# Editing a minibinder against an HTH TetR-type domain-containing protein

Target, an HTH TetR-type domain-containing protein: MFQKAFLNLDKEKQDELLNKAMQLFIDHKYEDVTIKLILETLSLHPATFYRYFKDKDDLYYVMLCNVSQKKKDFLKNDGQEYVYELMVRDNTAEPLNELEVKFVKTVINLPVDVLLHLYLDLFKDESIAIFKDSLRRLRYDGKLRPDIDDDLIAFIYATVQFNLILFYREAGIEEEDLQLKVRKYFDKFFLHGLIKDSEYEE

Starting binder: NKIDKLIEVYLKILKKYVERNEPKDISNIFFLIASILFYIKFSPSEESKKHFEELEKISSKNKKASDFFKELLEIFS

Every structure and outcome here comes from computational prediction rather than measurement.

## Around target Asn163 and Phe167

Problem 1. Do the binder edits serine 27 to glutamate, phenylalanine 38 to isoleucine and tyrosine 39 to arginine leave the target bound more firmly?

Solution. No, less firmly, by prediction. Originally, binder Ser27 hydrogen-bonds to target Lys124, Phe38 rests on target Asn163, and Tyr39 hydrogen-bonds to that asparagine while touching target Phe167. The variant cannot be placed reliably, so its contacts are unknown. The starting binder remains the working design.

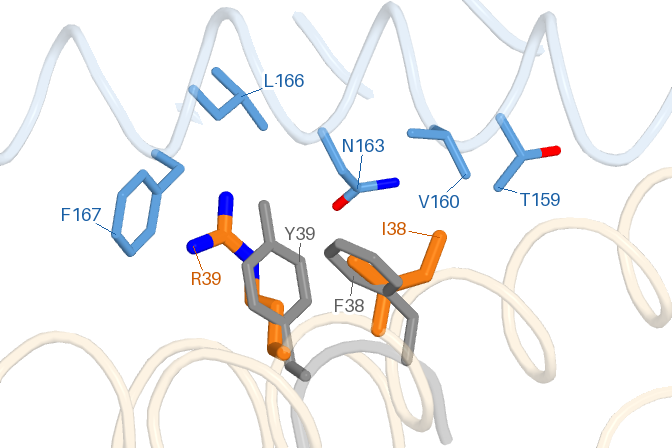
Tyrosine 39 to arginine and phenylalanine 38 to isoleucine, old side chains gray and new orange, with target residues including Asn163 and Phe167 blue. In every panel, a dashed line is a polar contact in that particular model; the text follows the consensus of the predictions, so the two can differ.

Problem 2. If the binder carries serine 35 to glutamine and tyrosine 39 to threonine, does binding strengthen?

Solution. No, predicted binding weakens, and both edits are dropped. Both original residues hydrogen-bond to target Asn163. The new arrangement is uncertain, but glutamine may be too long and threonine too short to fit.

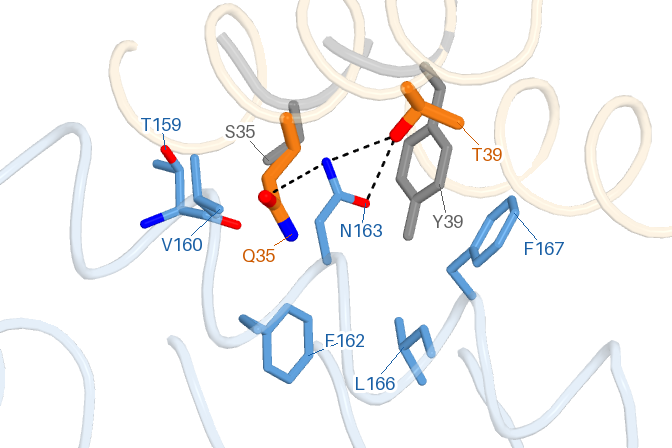
Serine 35 to glutamine and tyrosine 39 to threonine, near target Asn163 and Phe167.

Problem 3. Does the binder gain or lose affinity with tyrosine 17 to lysine and tyrosine 39 to phenylalanine?

Solution. It gains predicted affinity and becomes the working design. Binder Phe39 gives up the hydrogen bonds but still lies against target Asn163 and Phe167, and binder Ser43 now meets Phe167 too. Position 17 only grazes target Leu120 and Asp121, before and after. The ring at 39 seems to matter more than its hydroxyl, though neither edit is tested alone.

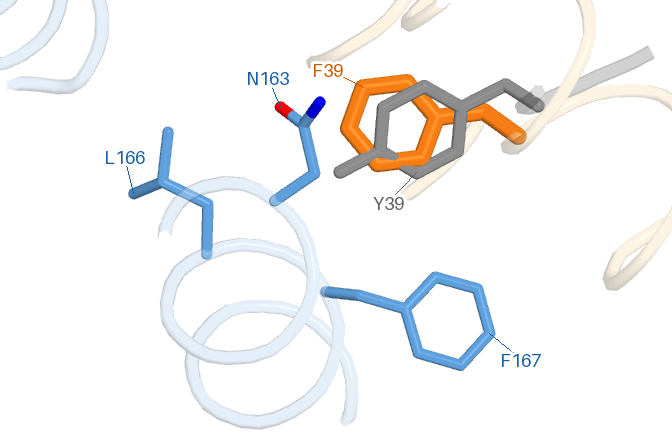
Tyrosine 39 to phenylalanine, near target Asn163, Leu166 and Phe167.

## Around target Leu116 and Leu120

Problem 4. Do leucine 32 to phenylalanine and serine 35 to tyrosine give a firmer hold than the working design has?

Solution. No, the modelled hold is far looser, and neither edit stays. Binder Leu32 nestles against target Leu116 and Leu120, while Ser35 hydrogen-bonds to target Asn163. Two added rings may crowd the interface, although no dependable structure shows this.

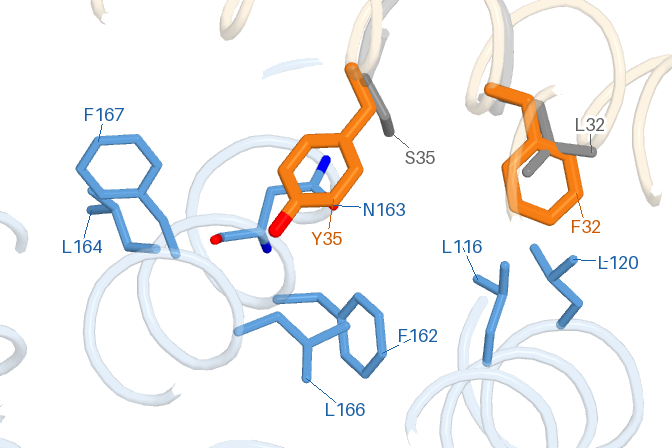
Serine 35 to tyrosine and leucine 32 to phenylalanine, overlaid on the earlier pose near target Leu116, Leu120 and Asn163.

Problem 5. Would tyrosine 10 to glutamate and phenylalanine 68 to proline strengthen binding?

Solution. No, computed binding weakens, so the working design stands. Binder Glu10 keeps tyrosine's contact with target Leu116 but loses Leu166 and the Asn163 hydrogen bond. Position 68 loses its faint touch on target Phe155. Binder Ser27 gains a hydrogen bond to target Asp125, but Leu6 and Val9 leave target Val112, and Leu32 leaves target Leu116. A charge probably suits this oily patch poorly, and proline may disturb the binder's fourth helix.

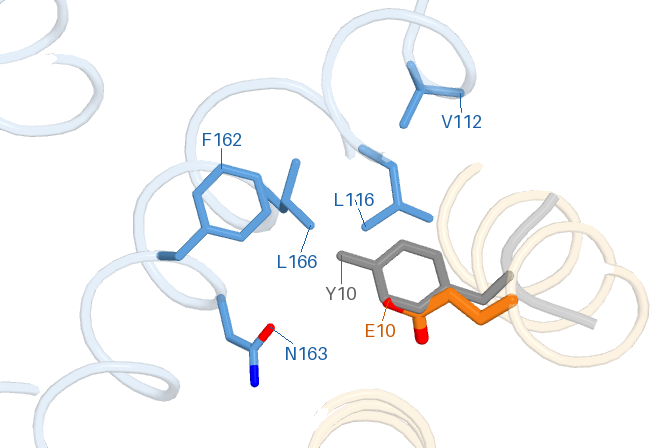
Tyrosine 10 to glutamate, near target Leu116, Asn163 and Leu166.

Problem 6. Is affinity gained or lost with tyrosine 10 to leucine, serine 35 to leucine and phenylalanine 39 to methionine?

Solution. Much predicted affinity is lost, and the edits are discarded. The new contacts are unresolved, but leucine side chains cannot reproduce the hydrogen bonds from binder Tyr10 and Ser35 to target Asn163, which may leave that amide without partners.

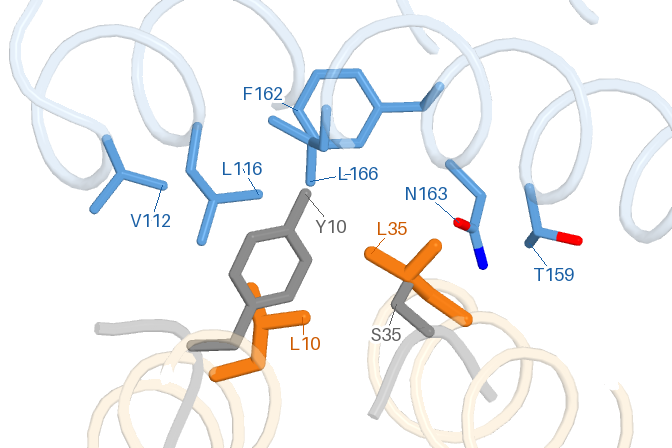
Serine 35 to leucine and tyrosine 10 to leucine, near target Leu116 and Asn163.

Problem 7. Is the target held more firmly after tyrosine 10 to leucine, phenylalanine 31 to tryptophan and phenylalanine 39 to methionine?

Solution. No, far less firmly in the prediction, so nothing carries forward. Phe31, on the binder's second helix, sits among target Tyr119, Leu120, Lys124, Phe155, Thr159 and Phe162. Tryptophan may overfill this pocket, but its placement is uncertain, and the other two edits also appear in the previous large loss.

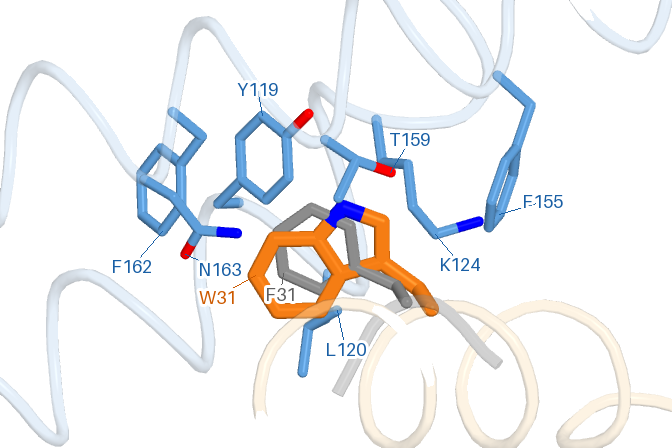
Phenylalanine 31 to tryptophan, near target Tyr119, Phe155 and Phe162.

Problem 8. With phenylalanine 31 to histidine and leucine 32 to lysine, does binding get stronger?

Solution. No, it is expected to weaken greatly, and both edits are dropped. The original side chains both cover target Leu120. No trustworthy pose emerges, but burying polar or charged replacements there is probably costly.

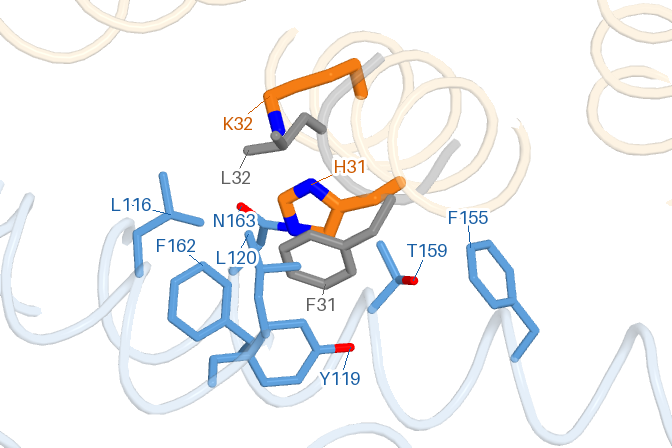
Phenylalanine 31 to histidine and leucine 32 to lysine, near target Leu116, Leu120 and Phe162.

Problem 9. Do isoleucine 13 to valine and phenylalanine 30 to methionine raise or lower affinity?

Solution. They raise predicted affinity and enter the working design. Binder Val13 keeps isoleucine's contact with target Leu116 but loses His117. Binder Met30 has no consistent partner, whereas Phe30 leans on target Phe155. These reduced contacts do not explain the gain.

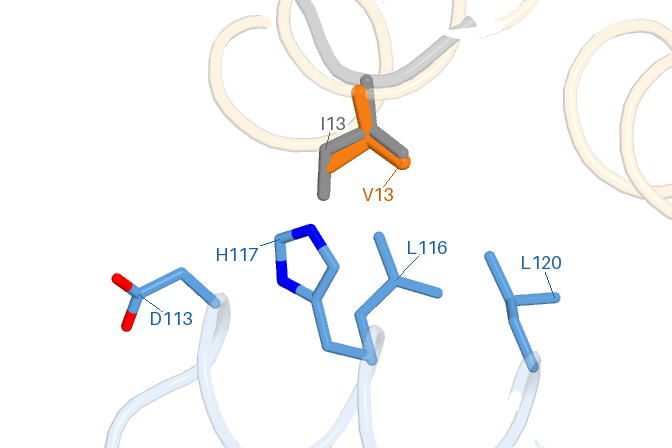
Isoleucine 13 to valine, near target Leu116 and His117.

## Around target Tyr119 and Lys124

Problem 10. Do glutamate 22 to proline and asparagine 28 to serine leave the target more firmly bound?

Solution. No, less firmly as modelled, so the working design stands. Binder Asn28 touches target Leu120 and hydrogen-bonds to its backbone and to target Lys124, while the shorter serine only brushes both. Loop position 22 has no lasting target contact either way. The lost bonds or a stiffer loop could be responsible.

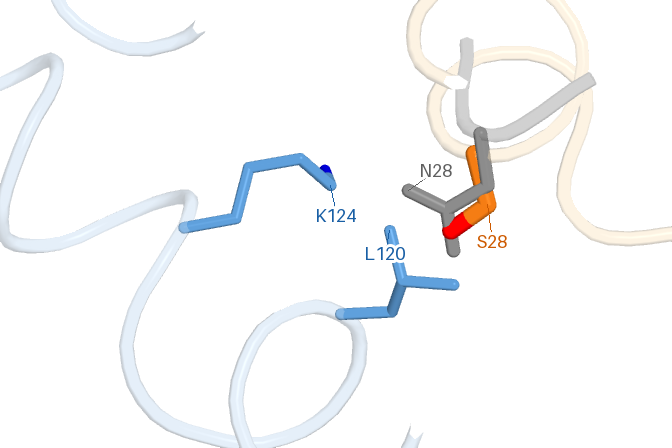
Asparagine 28 to serine, near target Leu120 and Lys124.

Problem 11. If the binder carries valine 13 to tyrosine and phenylalanine 31 to asparagine, does binding strengthen?

Solution. No, predicted binding weakens sharply, and neither edit stays. The variant has no reliable placement. Asparagine plausibly underfills the pocket by target Tyr119 and Phe162, while tyrosine may be too bulky beside target Leu116.

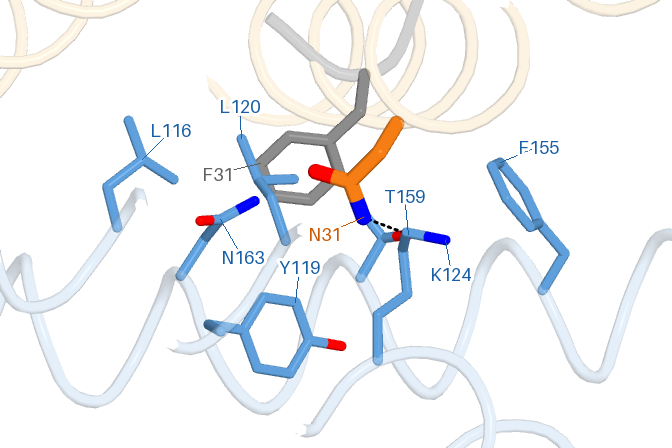
Phenylalanine 31 to asparagine, near target Tyr119, Leu120 and Thr159.

## Along the binder's first and second helices

Problem 12. Does the current working design gain or lose affinity with tyrosine 10 to leucine, serine 35 to leucine and phenylalanine 39 to methionine?

Solution. It loses much of its computed affinity, as in trial 6, and the edits are discarded. The pose is again uncertain. Binder Val13 and Met30 apparently cannot offset removing a ring beside target Phe167 along with the hydrogen-bond partners of target Asn163.

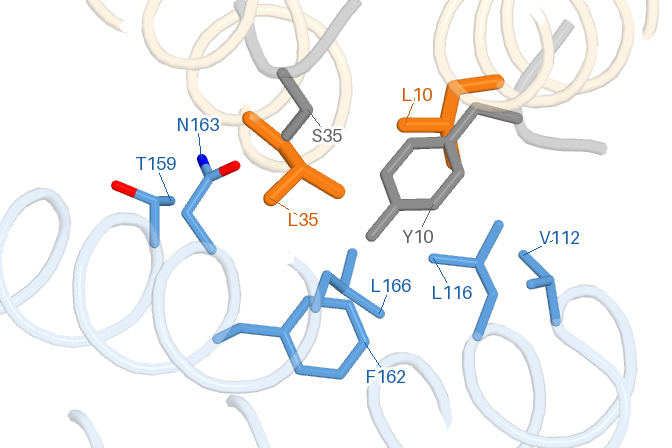
Serine 35 to leucine and tyrosine 10 to leucine, near target Asn163 and Leu166.

Problem 13. Is the target bound more firmly with lysine 2 to serine, valine 9 to isoleucine and phenylalanine 39 to arginine?

Solution. No, less firmly by prediction, so none is kept. Binder Ser2 only skims target Glu170, where lysine rests, and Ile9 trades target Val112 and Asp113 for a glancing touch on Leu116. Binder Arg39 keeps target Phe167 but loses Asn163, and binder Ser43 leaves Phe167. New contacts from binder Ala34 and Phe68 to target Thr159 and Phe155, respectively, seem insufficient compensation.

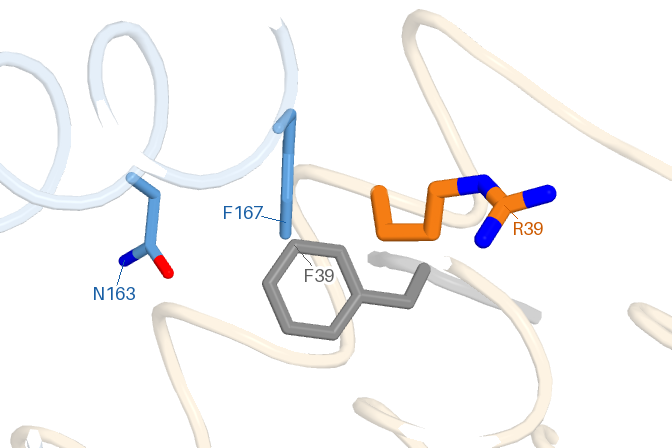
Phenylalanine 39 to arginine, near target Asn163 and Phe167.

Problem 14. Would isoleucine 3 to tyrosine, serine 27 to tryptophan and asparagine 28 to serine strengthen binding?

Solution. Yes, predicted binding becomes far stronger, and all three enter the working design. Binder Trp27 exchanges serine's hydrogen bond to target Lys124 for broad contact with target Tyr119, Lys124, Ile128, Phe155 and Ala158. Binder Tyr3 retains target Phe167 and Glu170, loses Ala171, and hydrogen-bonds to the Phe167 backbone. Binder Ser28 touches target Leu120 without asparagine's hydrogen bonds.

Elsewhere, binder Lys2, Tyr10 and Lys17 settle against target Ala171, Val112 and Leu120, respectively, while binder Phe31 leaves target Lys124 and Ser43 leaves target Phe167. Since Ser28 also appears in trial 10's loss, the new aromatic rings are the likelier contributors, though no edit is isolated.

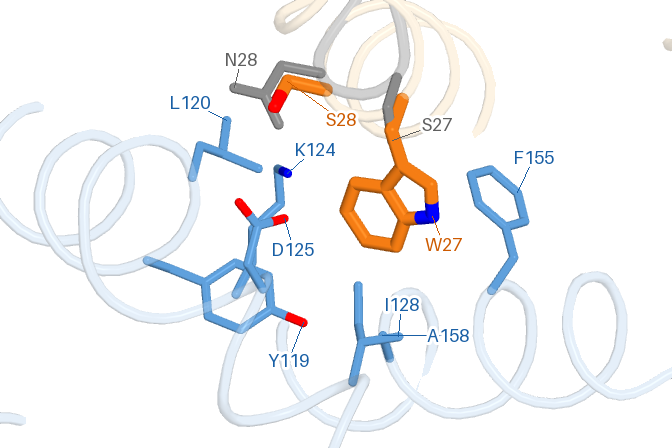
Serine 27 to tryptophan and asparagine 28 to serine, near target Tyr119, Lys124, Ile128 and Phe155.

Problem 15. Is affinity gained or lost with tyrosine 3 to isoleucine, valine 9 to alanine and tyrosine 10 to asparagine?

Solution. Predicted affinity falls steeply, and the working design stands. The new contacts cannot be assigned. Earlier designs tolerate Ile3, though it lacks tyrosine's hydroxyl. The smaller Ala9 and Asn10 probably leave target Val112, Leu116 and Leu166 less covered.

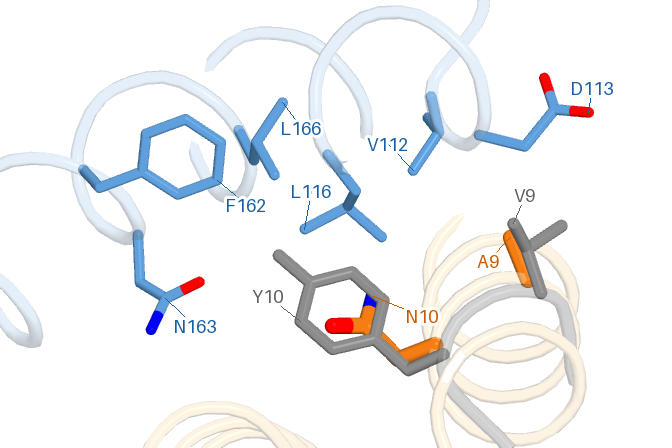
Tyrosine 10 to asparagine and valine 9 to alanine, near target Val112, Leu116 and Asn163.

## The whole interface

The best design combines trials 3, 9 and 14 and is predicted to bind far better than the starting binder.

Its sequence: NKYDKLIEVYLKVLKKKVERNEPKDIWSIMFLIASILFFIKFSPSEESKKHFEELEKISSKNKKASDFFKELLEIFS

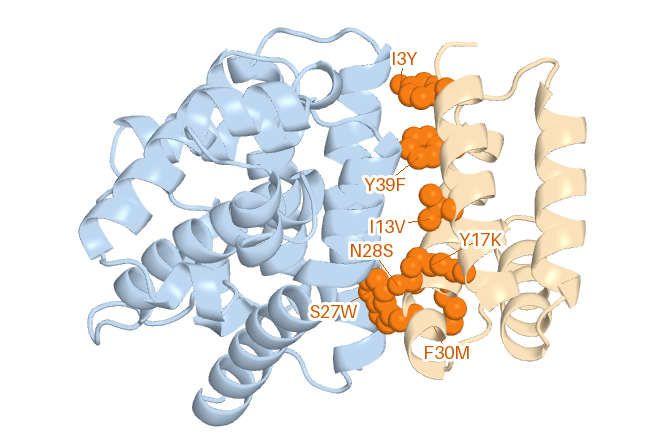
The final complex, with the target pale blue, the binder pale orange and side chains that differ from the start as orange spheres.

The predictions favor a largely hydrophobic binder face. Trp27 spreads over target Ile128 and Phe155, Phe31 fills the pocket by target Tyr119 and Phe162, and Tyr3 and Phe39 meet target Phe167. Aliphatic binder residues at 6, 9, 13 and 32 cover target Val112, Leu116 and Leu120. Polar partners accompany this packing: binder Tyr10 and the small Ser35 hydrogen-bond to target Asn163, and Lys17 forms a salt bridge with target Asp121.

The predictions disfavor variants that enlarge binder Ser35, replace Tyr10, Phe31 or Leu32, or remove the ring at 39. Because every trial combines edits, each of these preferences remains an inference.